# Fitting a nanobody to a dodecin domain

A glutamate juts from a helix of the target, a dodecin domain-containing protein from Nitrososphaerota, and takes hydrogen bonds from a serine and a tyrosine of the starting nanobody. Beside the helix runs a strand of mixed hydrophobic and charged residues.

Target: MTTATIAARTEETITKRTPAVAKIVELVGVSNIGWEDAARVALDEAKKTIHNIHGIKIKDMTAEIDPNTGRITRYKACVKLSFGVIEEER

Starting binder: QVQLVESGGALVQPGGSLRLSCAASGFTGDDLLSSWYRQAPGKEREWVAAIIADTGATSYEDSVKGRFTISRDDARNTVYLQMNSLKPEDTAVYYCARLDFDLGDLPTYWGQGTQVTVSS

Numbering is sequential along each chain, not by antibody convention, and all mutations are in the binder. Every structure and binding effect here is a computed prediction, not an experimental finding.

## Mutant 1

In CDR3, Phe101 lies along target His54, Gly55 and Ile56, and Asp105 pairs with target Lys47. Would weaker binding be expected from phenylalanine 101 to leucine with aspartate 105 to tryptophan?

Yes, predicted binding is far weaker than for the starting design. No reliable pose emerges, so contacts cannot apportion blame.

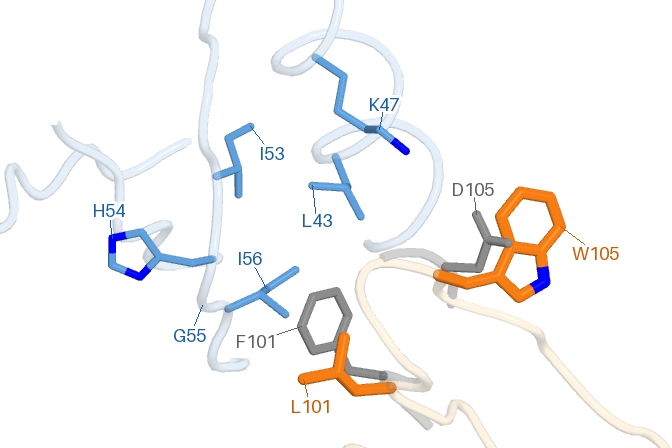
Phenylalanine 101 to leucine and aspartate 105 to tryptophan (old side chains gray, new orange), with target Lys47 and Ile53 through Ile56 (blue). Here and below, any dashes link polar atoms that lie close in one sampled model; the description keeps to bonds found in a majority of the models.

## Mutant 2

Ala57 in CDR2 only grazes target Met61. Is alanine 57 to lysine expected to make a better binder?

Yes, it is predicted to be better and becomes the current lead. The lysine forms a salt bridge with target Asp60, probably supplying a missing charge partner. Binder Asp54 also gains a bridge to target Lys59.

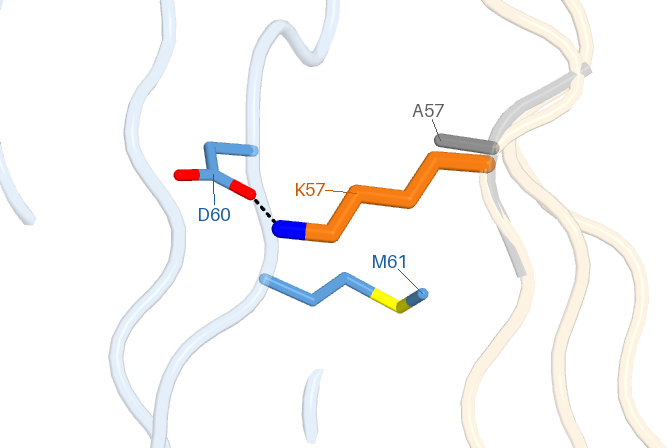
Alanine 57 to lysine, with target Asp60 and Met61.

## Mutant 3

Ala50 in CDR2 rests against target Met61. Were the binder to carry alanine 50 to tyrosine, how would it fare?

Likely worse than the current lead. The ring reaches target Trp35 as well, but binder Tyr37 acquires new contacts while binder Leu32 and Ile52 lose target Ile58. In this setting, the bulk seems to cost grip on the strand.

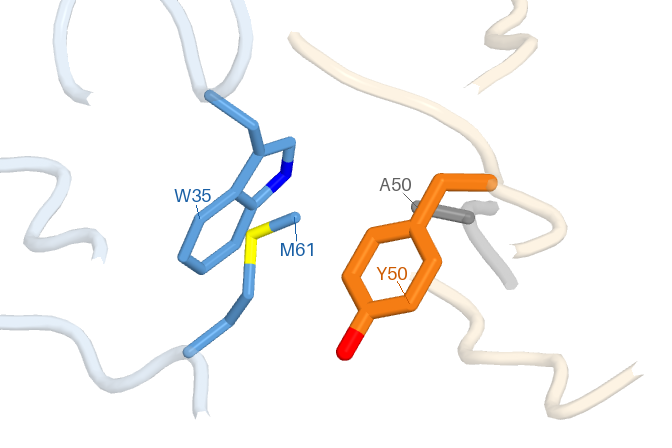
Alanine 50 to tyrosine, with target Trp35 and Met61.

## Mutant 4

Ser35 in CDR1 hydrogen-bonds to the target's helix glutamate, Glu36. What is expected of serine 35 to histidine?

Binding is likely much impaired. Histidine keeps the bond, but binder Leu33 and Tyr37 lose packing against the helix, suggesting that the ring crowds its neighbors.

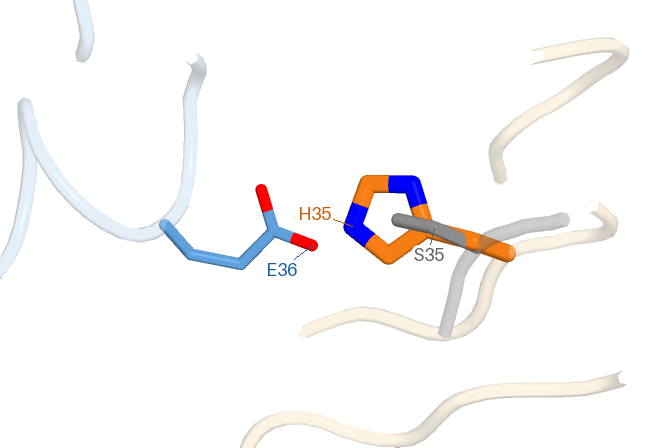
Serine 35 to histidine, with target Glu36.

## Mutant 5

In CDR2, Ala50 touches target Met61, while Asp54 touches target Lys57 and pairs with target Lys59. Alanine 50 to tyrosine with aspartate 54 to glutamate: keep or toss?

Toss; predicted binding worsens. Tyrosine adds target Trp35, but the pose shifts and glutamate only brushes target Lys57. Packing on target Ile58 suffers again, a plausible cause.

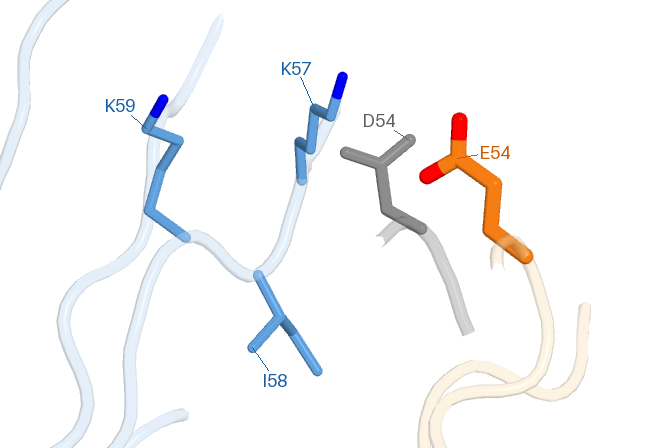
Aspartate 54 to glutamate, with target Lys57, Ile58 and Lys59.

## Mutant 6

Binder Ala50 meets target Met61, and binder Lys57 bridges to target Asp60. Is alanine 50 to tyrosine with lysine 57 to serine expected to give a stronger binder?

No, it is predicted to be weaker. Tyrosine again gains target Trp35 as strand contacts loosen, and serine, short and neutral, cannot replace the salt bridge.

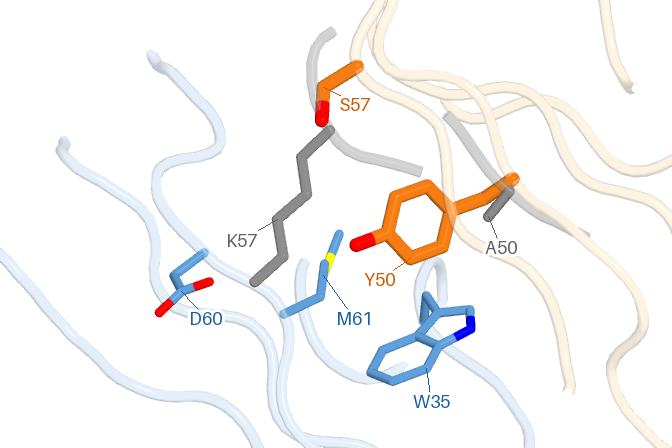
Alanine 50 to tyrosine and lysine 57 to serine, with target Trp35, Asp60 and Met61.

## Mutant 7

Leu33 in CDR1 touches target Trp35, Glu36 and Ile58; binder Phe101 covers target Ile53 through Ile56. Would leucine 33 to phenylalanine with phenylalanine 101 to arginine be expected to bind less well than the current lead?

Yes, predicted binding is much weaker. The new ring adds target Met61, but arginine retains only target Ile56, and the bridge to target Lys59 disappears. Reduced strand coverage may contribute, though neither mutation is isolated.

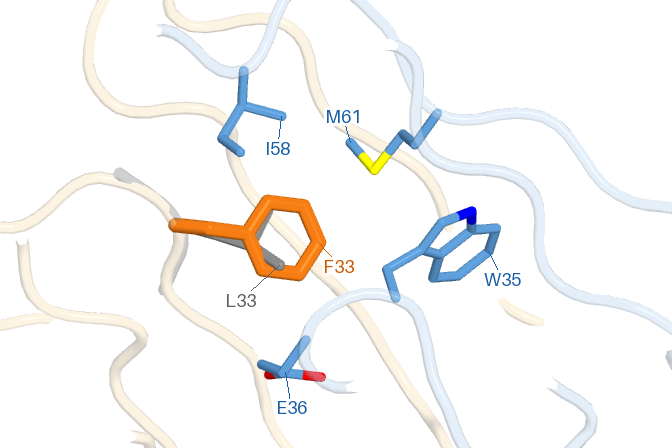
Leucine 33 to phenylalanine, with target Trp35, Glu36, Ile58 and Met61.

## Mutant 8

Binder Asp54 and Asp105 pair with target Lys59 and Lys47, respectively. Is the version with aspartate 54 to proline and aspartate 105 to glycine predicted to be a better binder?

No, it is modelled as far poorer. Proline makes no lasting contact, and glycine scarcely reaches target Leu43 and Lys47. Losing both charge pairs is the likely reason.

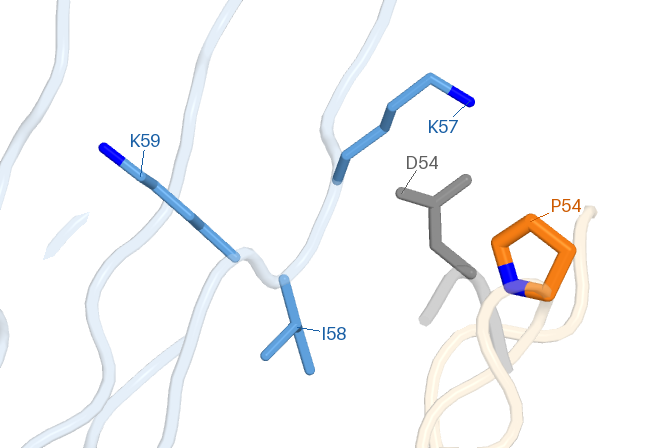
Aspartate 54 to proline, with target Lys57, Ile58 and Lys59.

## Mutant 9

Leu32 in CDR1 leans on target Ile56 and Ile58; binder Asp54 meets target Lys57 and Lys59. Were the binder to carry leucine 32 to asparagine and aspartate 54 to glutamate, how would it fare?

Likely better, and both mutations enter the current lead. Asparagine hydrogen-bonds to the backbone of both isoleucines, and glutamate bridges to both lysines. An amide suits exposed strand backbone, although either mutation could supply the gain.

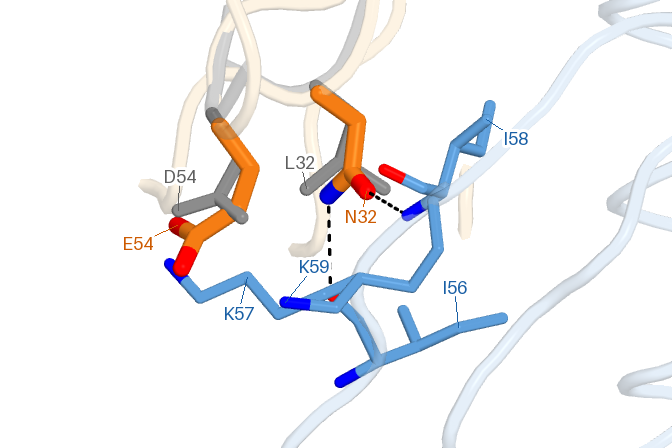
Leucine 32 to asparagine and aspartate 54 to glutamate, with target Ile56 through Lys59.

## Mutant 10

Thr28 in CDR1 has no consistent partner, and binder Ala50 touches target Met61. What is expected of threonine 28 to isoleucine with alanine 50 to tyrosine?

Binding is likely much impaired. Isoleucine finds no partner either. Tyrosine reaches target Trp35, but binder Asn32 loses its backbone hydrogen bonds, probably a costly exchange.

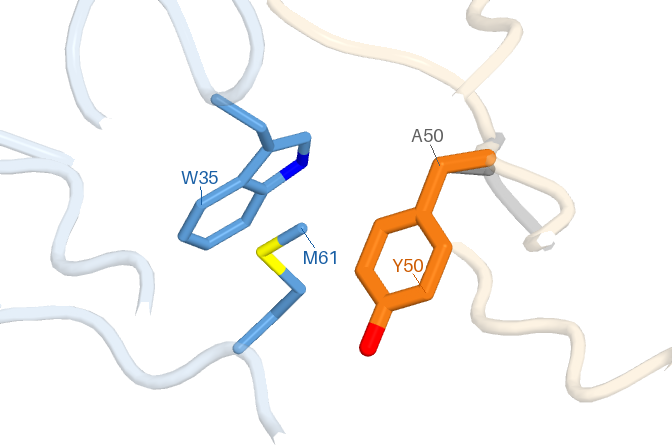
Alanine 50 to tyrosine, with target Trp35 and Met61.

## Mutant 11

Binder Ala50 still contacts target Met61, and Pro107 in CDR3 skims target Arg40. Alanine 50 to tyrosine with proline 107 to tyrosine: keep or toss?

Keep; predicted binding improves, and both join the current lead. Binder Tyr50 sits against target Trp35 and Met61, and this time binder Asn32 holds its bonds. Binder Tyr107 hardly touches target Arg40, so direct contact does not explain the reversal. Removing proline may let CDR3 adjust to accommodate the bulk at position 50.

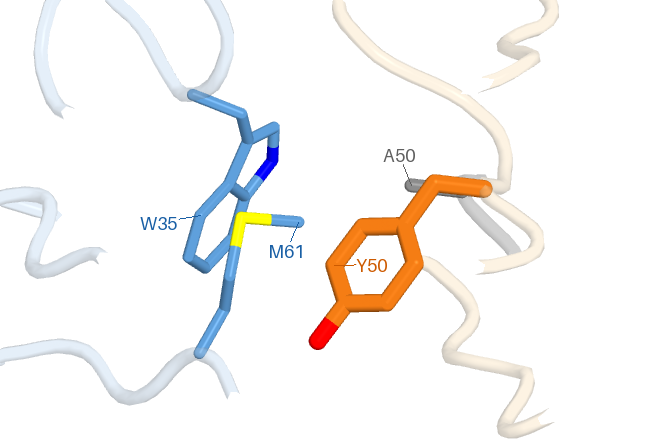
Alanine 50 to tyrosine, with target Trp35 and Met61.

## Mutant 12

Binder Glu54 now rests on target Lys57 and bridges only to target Lys59. Is glutamate 54 to aspartate expected to give a stronger binder?

No, predicted binding is about equivalent, and glutamate stays. Aspartate makes the same contacts, suggesting that charge matters more than length here.

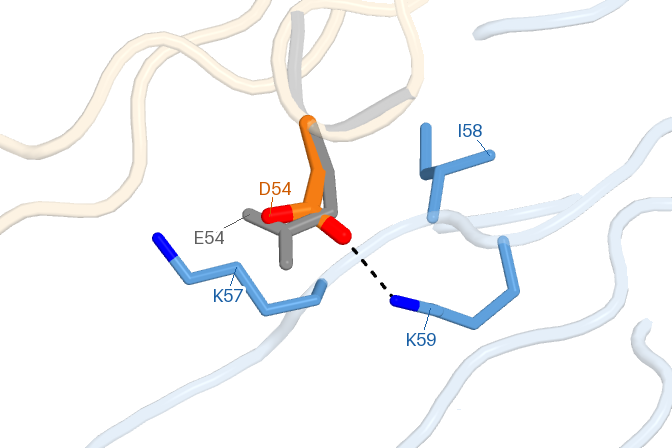
Glutamate 54 to aspartate, with target Lys57, Ile58 and Lys59.

## Mutant 13

Binder Tyr50 contacts target Trp35 and Met61; binder Phe101 spans target Leu43 and Ile53 through Ile56. Would weaker binding be expected from tyrosine 50 to valine with phenylalanine 101 to leucine?

Yes, a large loss is predicted. Valine keeps both partners, whereas leucine reaches only target Gly55 and Ile56, and the bridge to target Lys59 breaks. This points toward the missing phenylalanine ring without isolating it.

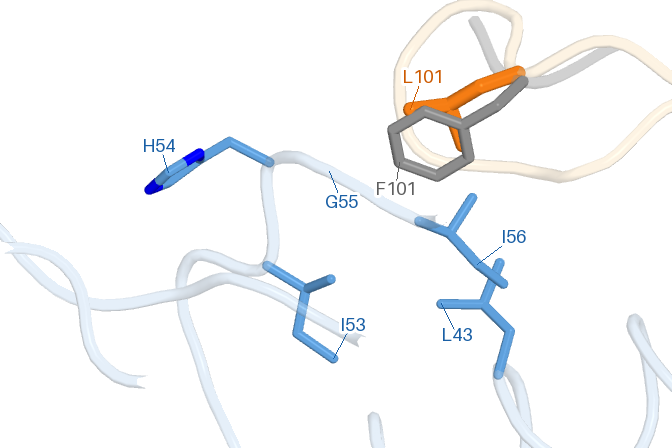
Phenylalanine 101 to leucine, with target Leu43 and Ile53 through Ile56.

## Mutant 14

In CDR3, Asp105 pairs with target Lys47 but lies near the like-charged target Asp44, and Thr108 hydrogen-bonds to target Arg40. Is aspartate 105 to threonine with threonine 108 to lysine expected to make a better binder?

No, it is computed to be poorer. Lysine bridges to target Glu36, while threonine only grazes target Leu43 and Lys47. The new pair and relieved repulsion apparently fail to repay the lost bonds.

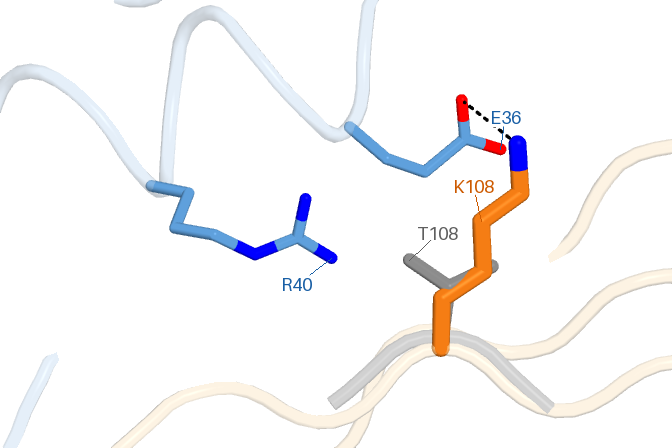
Threonine 108 to lysine, with target Glu36 and Arg40.

## Mutant 15

Gly104 in CDR3 hydrogen-bonds through its backbone to target Lys47. Were the binder to carry glycine 104 to threonine, how would it fare?

Likely on par with the current lead, which keeps glycine. The bond persists, presumably because it needs no particular side chain.

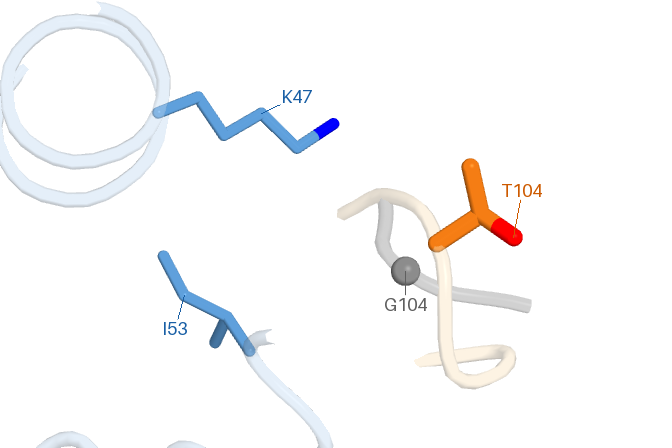
Glycine 104 to threonine, with target Lys47 and Ile53.

## Mutant 16

Binder Leu33 touches target Glu36 and Met61; binder Glu54 meets target Lys57 and Lys59. What is expected of leucine 33 to tyrosine with glutamate 54 to arginine?

Binding is likely severely impaired. Tyrosine adds target Trp35, but the bridge to target Lys59 goes, as does binder Asn32's bond to target Ile56. A positive charge beside lysines and a bulkier ring may both contribute.

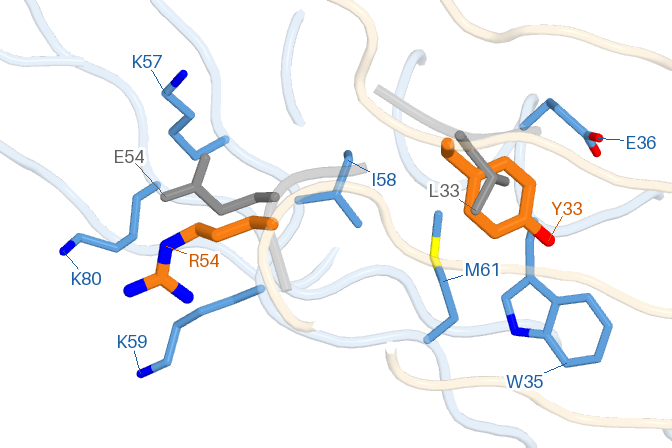
Leucine 33 to tyrosine and glutamate 54 to arginine, with target Trp35, Glu36, Lys57, Lys59 and Met61.

## Mutant 17

Binder Asn32 bonds to the backbone of target Ile56 and Ile58, and binder Lys57 pairs with target Asp60. Asparagine 32 to aspartate with lysine 57 to histidine: keep or toss?

Toss; predicted binding worsens sharply. Aspartate barely reaches the isoleucines, and histidine has no stable contact. Both losses make chemical sense: aspartate cannot donate hydrogen bonds to backbone carbonyls, and histidine is mostly uncharged.

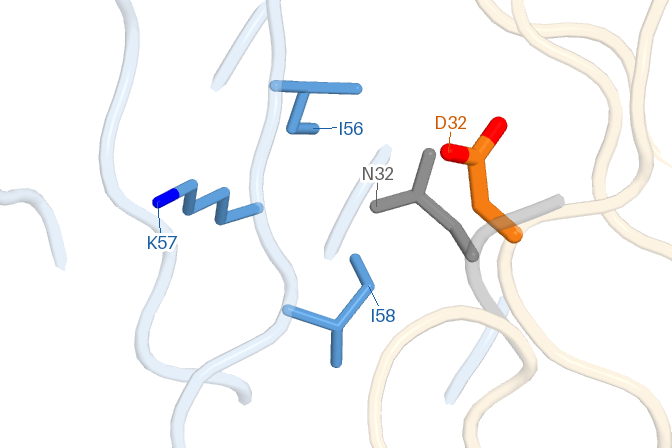
Asparagine 32 to aspartate, with target Ile56, Lys57 and Ile58.

## Mutant 18

Binder Glu54 lies against target Lys57 and pairs with target Lys59. Is glutamate 54 to lysine expected to give a stronger binder?

No, it is predicted to be far weaker. Lysine bonds to the backbone of target Ile56, while binder Asn32 loses its backbone bonds. Repulsion from the target's lysines may steer it into the asparagine's place.

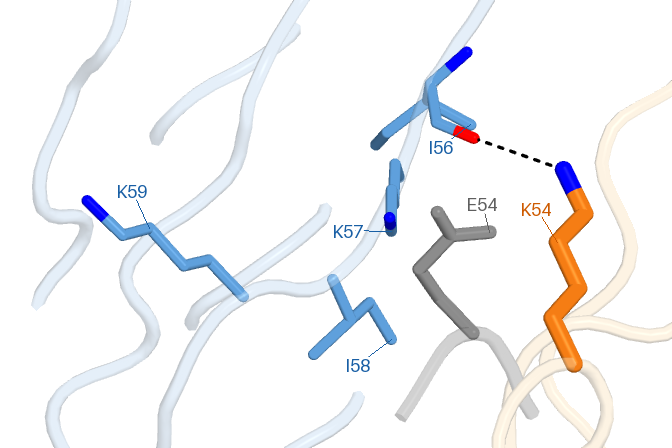
Glutamate 54 to lysine, with target Ile56 through Lys59.

## Mutant 19

Binder Tyr50 sits against target Trp35 and Met61. Would the tyrosine 50 to lysine mutant be expected to bind less well than the current lead?

No, comparable binding is predicted, and tyrosine stays. Lysine keeps both contacts, probably through its hydrocarbon stem. It also bridges to target Glu36, a gain perhaps offset as binder Tyr37 loses its packing there.

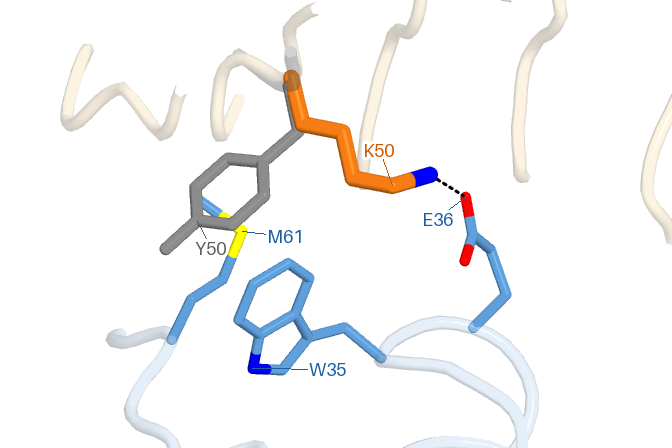
Tyrosine 50 to lysine, with target Trp35, Glu36 and Met61.

## What the target wants

The best design is mutant 11, predicted to bind far better than the start. It carries leucine 32 to asparagine, alanine 50 to tyrosine, aspartate 54 to glutamate, alanine 57 to lysine and proline 107 to tyrosine.

Final binder: QVQLVESGGALVQPGGSLRLSCAASGFTGDDNLSSWYRQAPGKEREWVAYIIAETGKTSYEDSVKGRFTISRDDARNTVYLQMNSLKPEDTAVYYCARLDFDLGDLYTYWGQGTQVTVSS

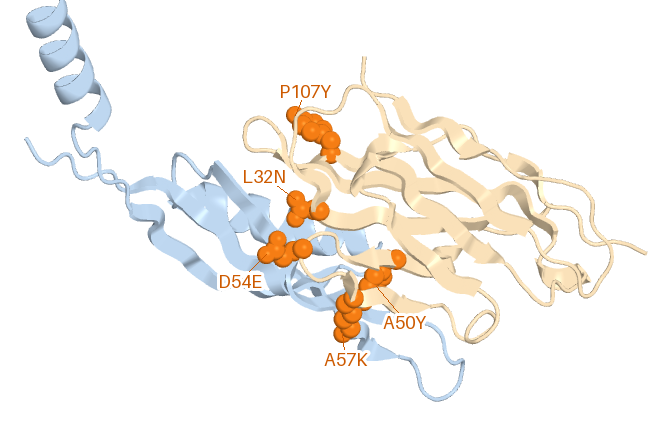
The final complex, with the target pale blue, the binder pale orange and side chains that differ from the start as orange spheres.

Along the target's strand, the predictions favor an amide at binder position 32 for the backbone, either acid at 54 for target Lys59, and lysine at 57 for target Asp60. They also favor retaining binder Phe101 over the hydrophobic patch and binder Asp105 opposite target Lys47, though neither is mutated alone.

At the helix, they favor small binder Ser35 beside Tyr37 to hold target Glu36, with binder Trp47 and Leu106 providing hydrophobic packing. Tyrosine or lysine at binder position 50 can cover target Trp35 and Met61, but among these mutants that bulk succeeds only alongside binder Tyr107.

The predictions argue against a positive charge at binder position 54, histidine at 35, and new contacts that come at the expense of the hydrogen bonds to the target's strand.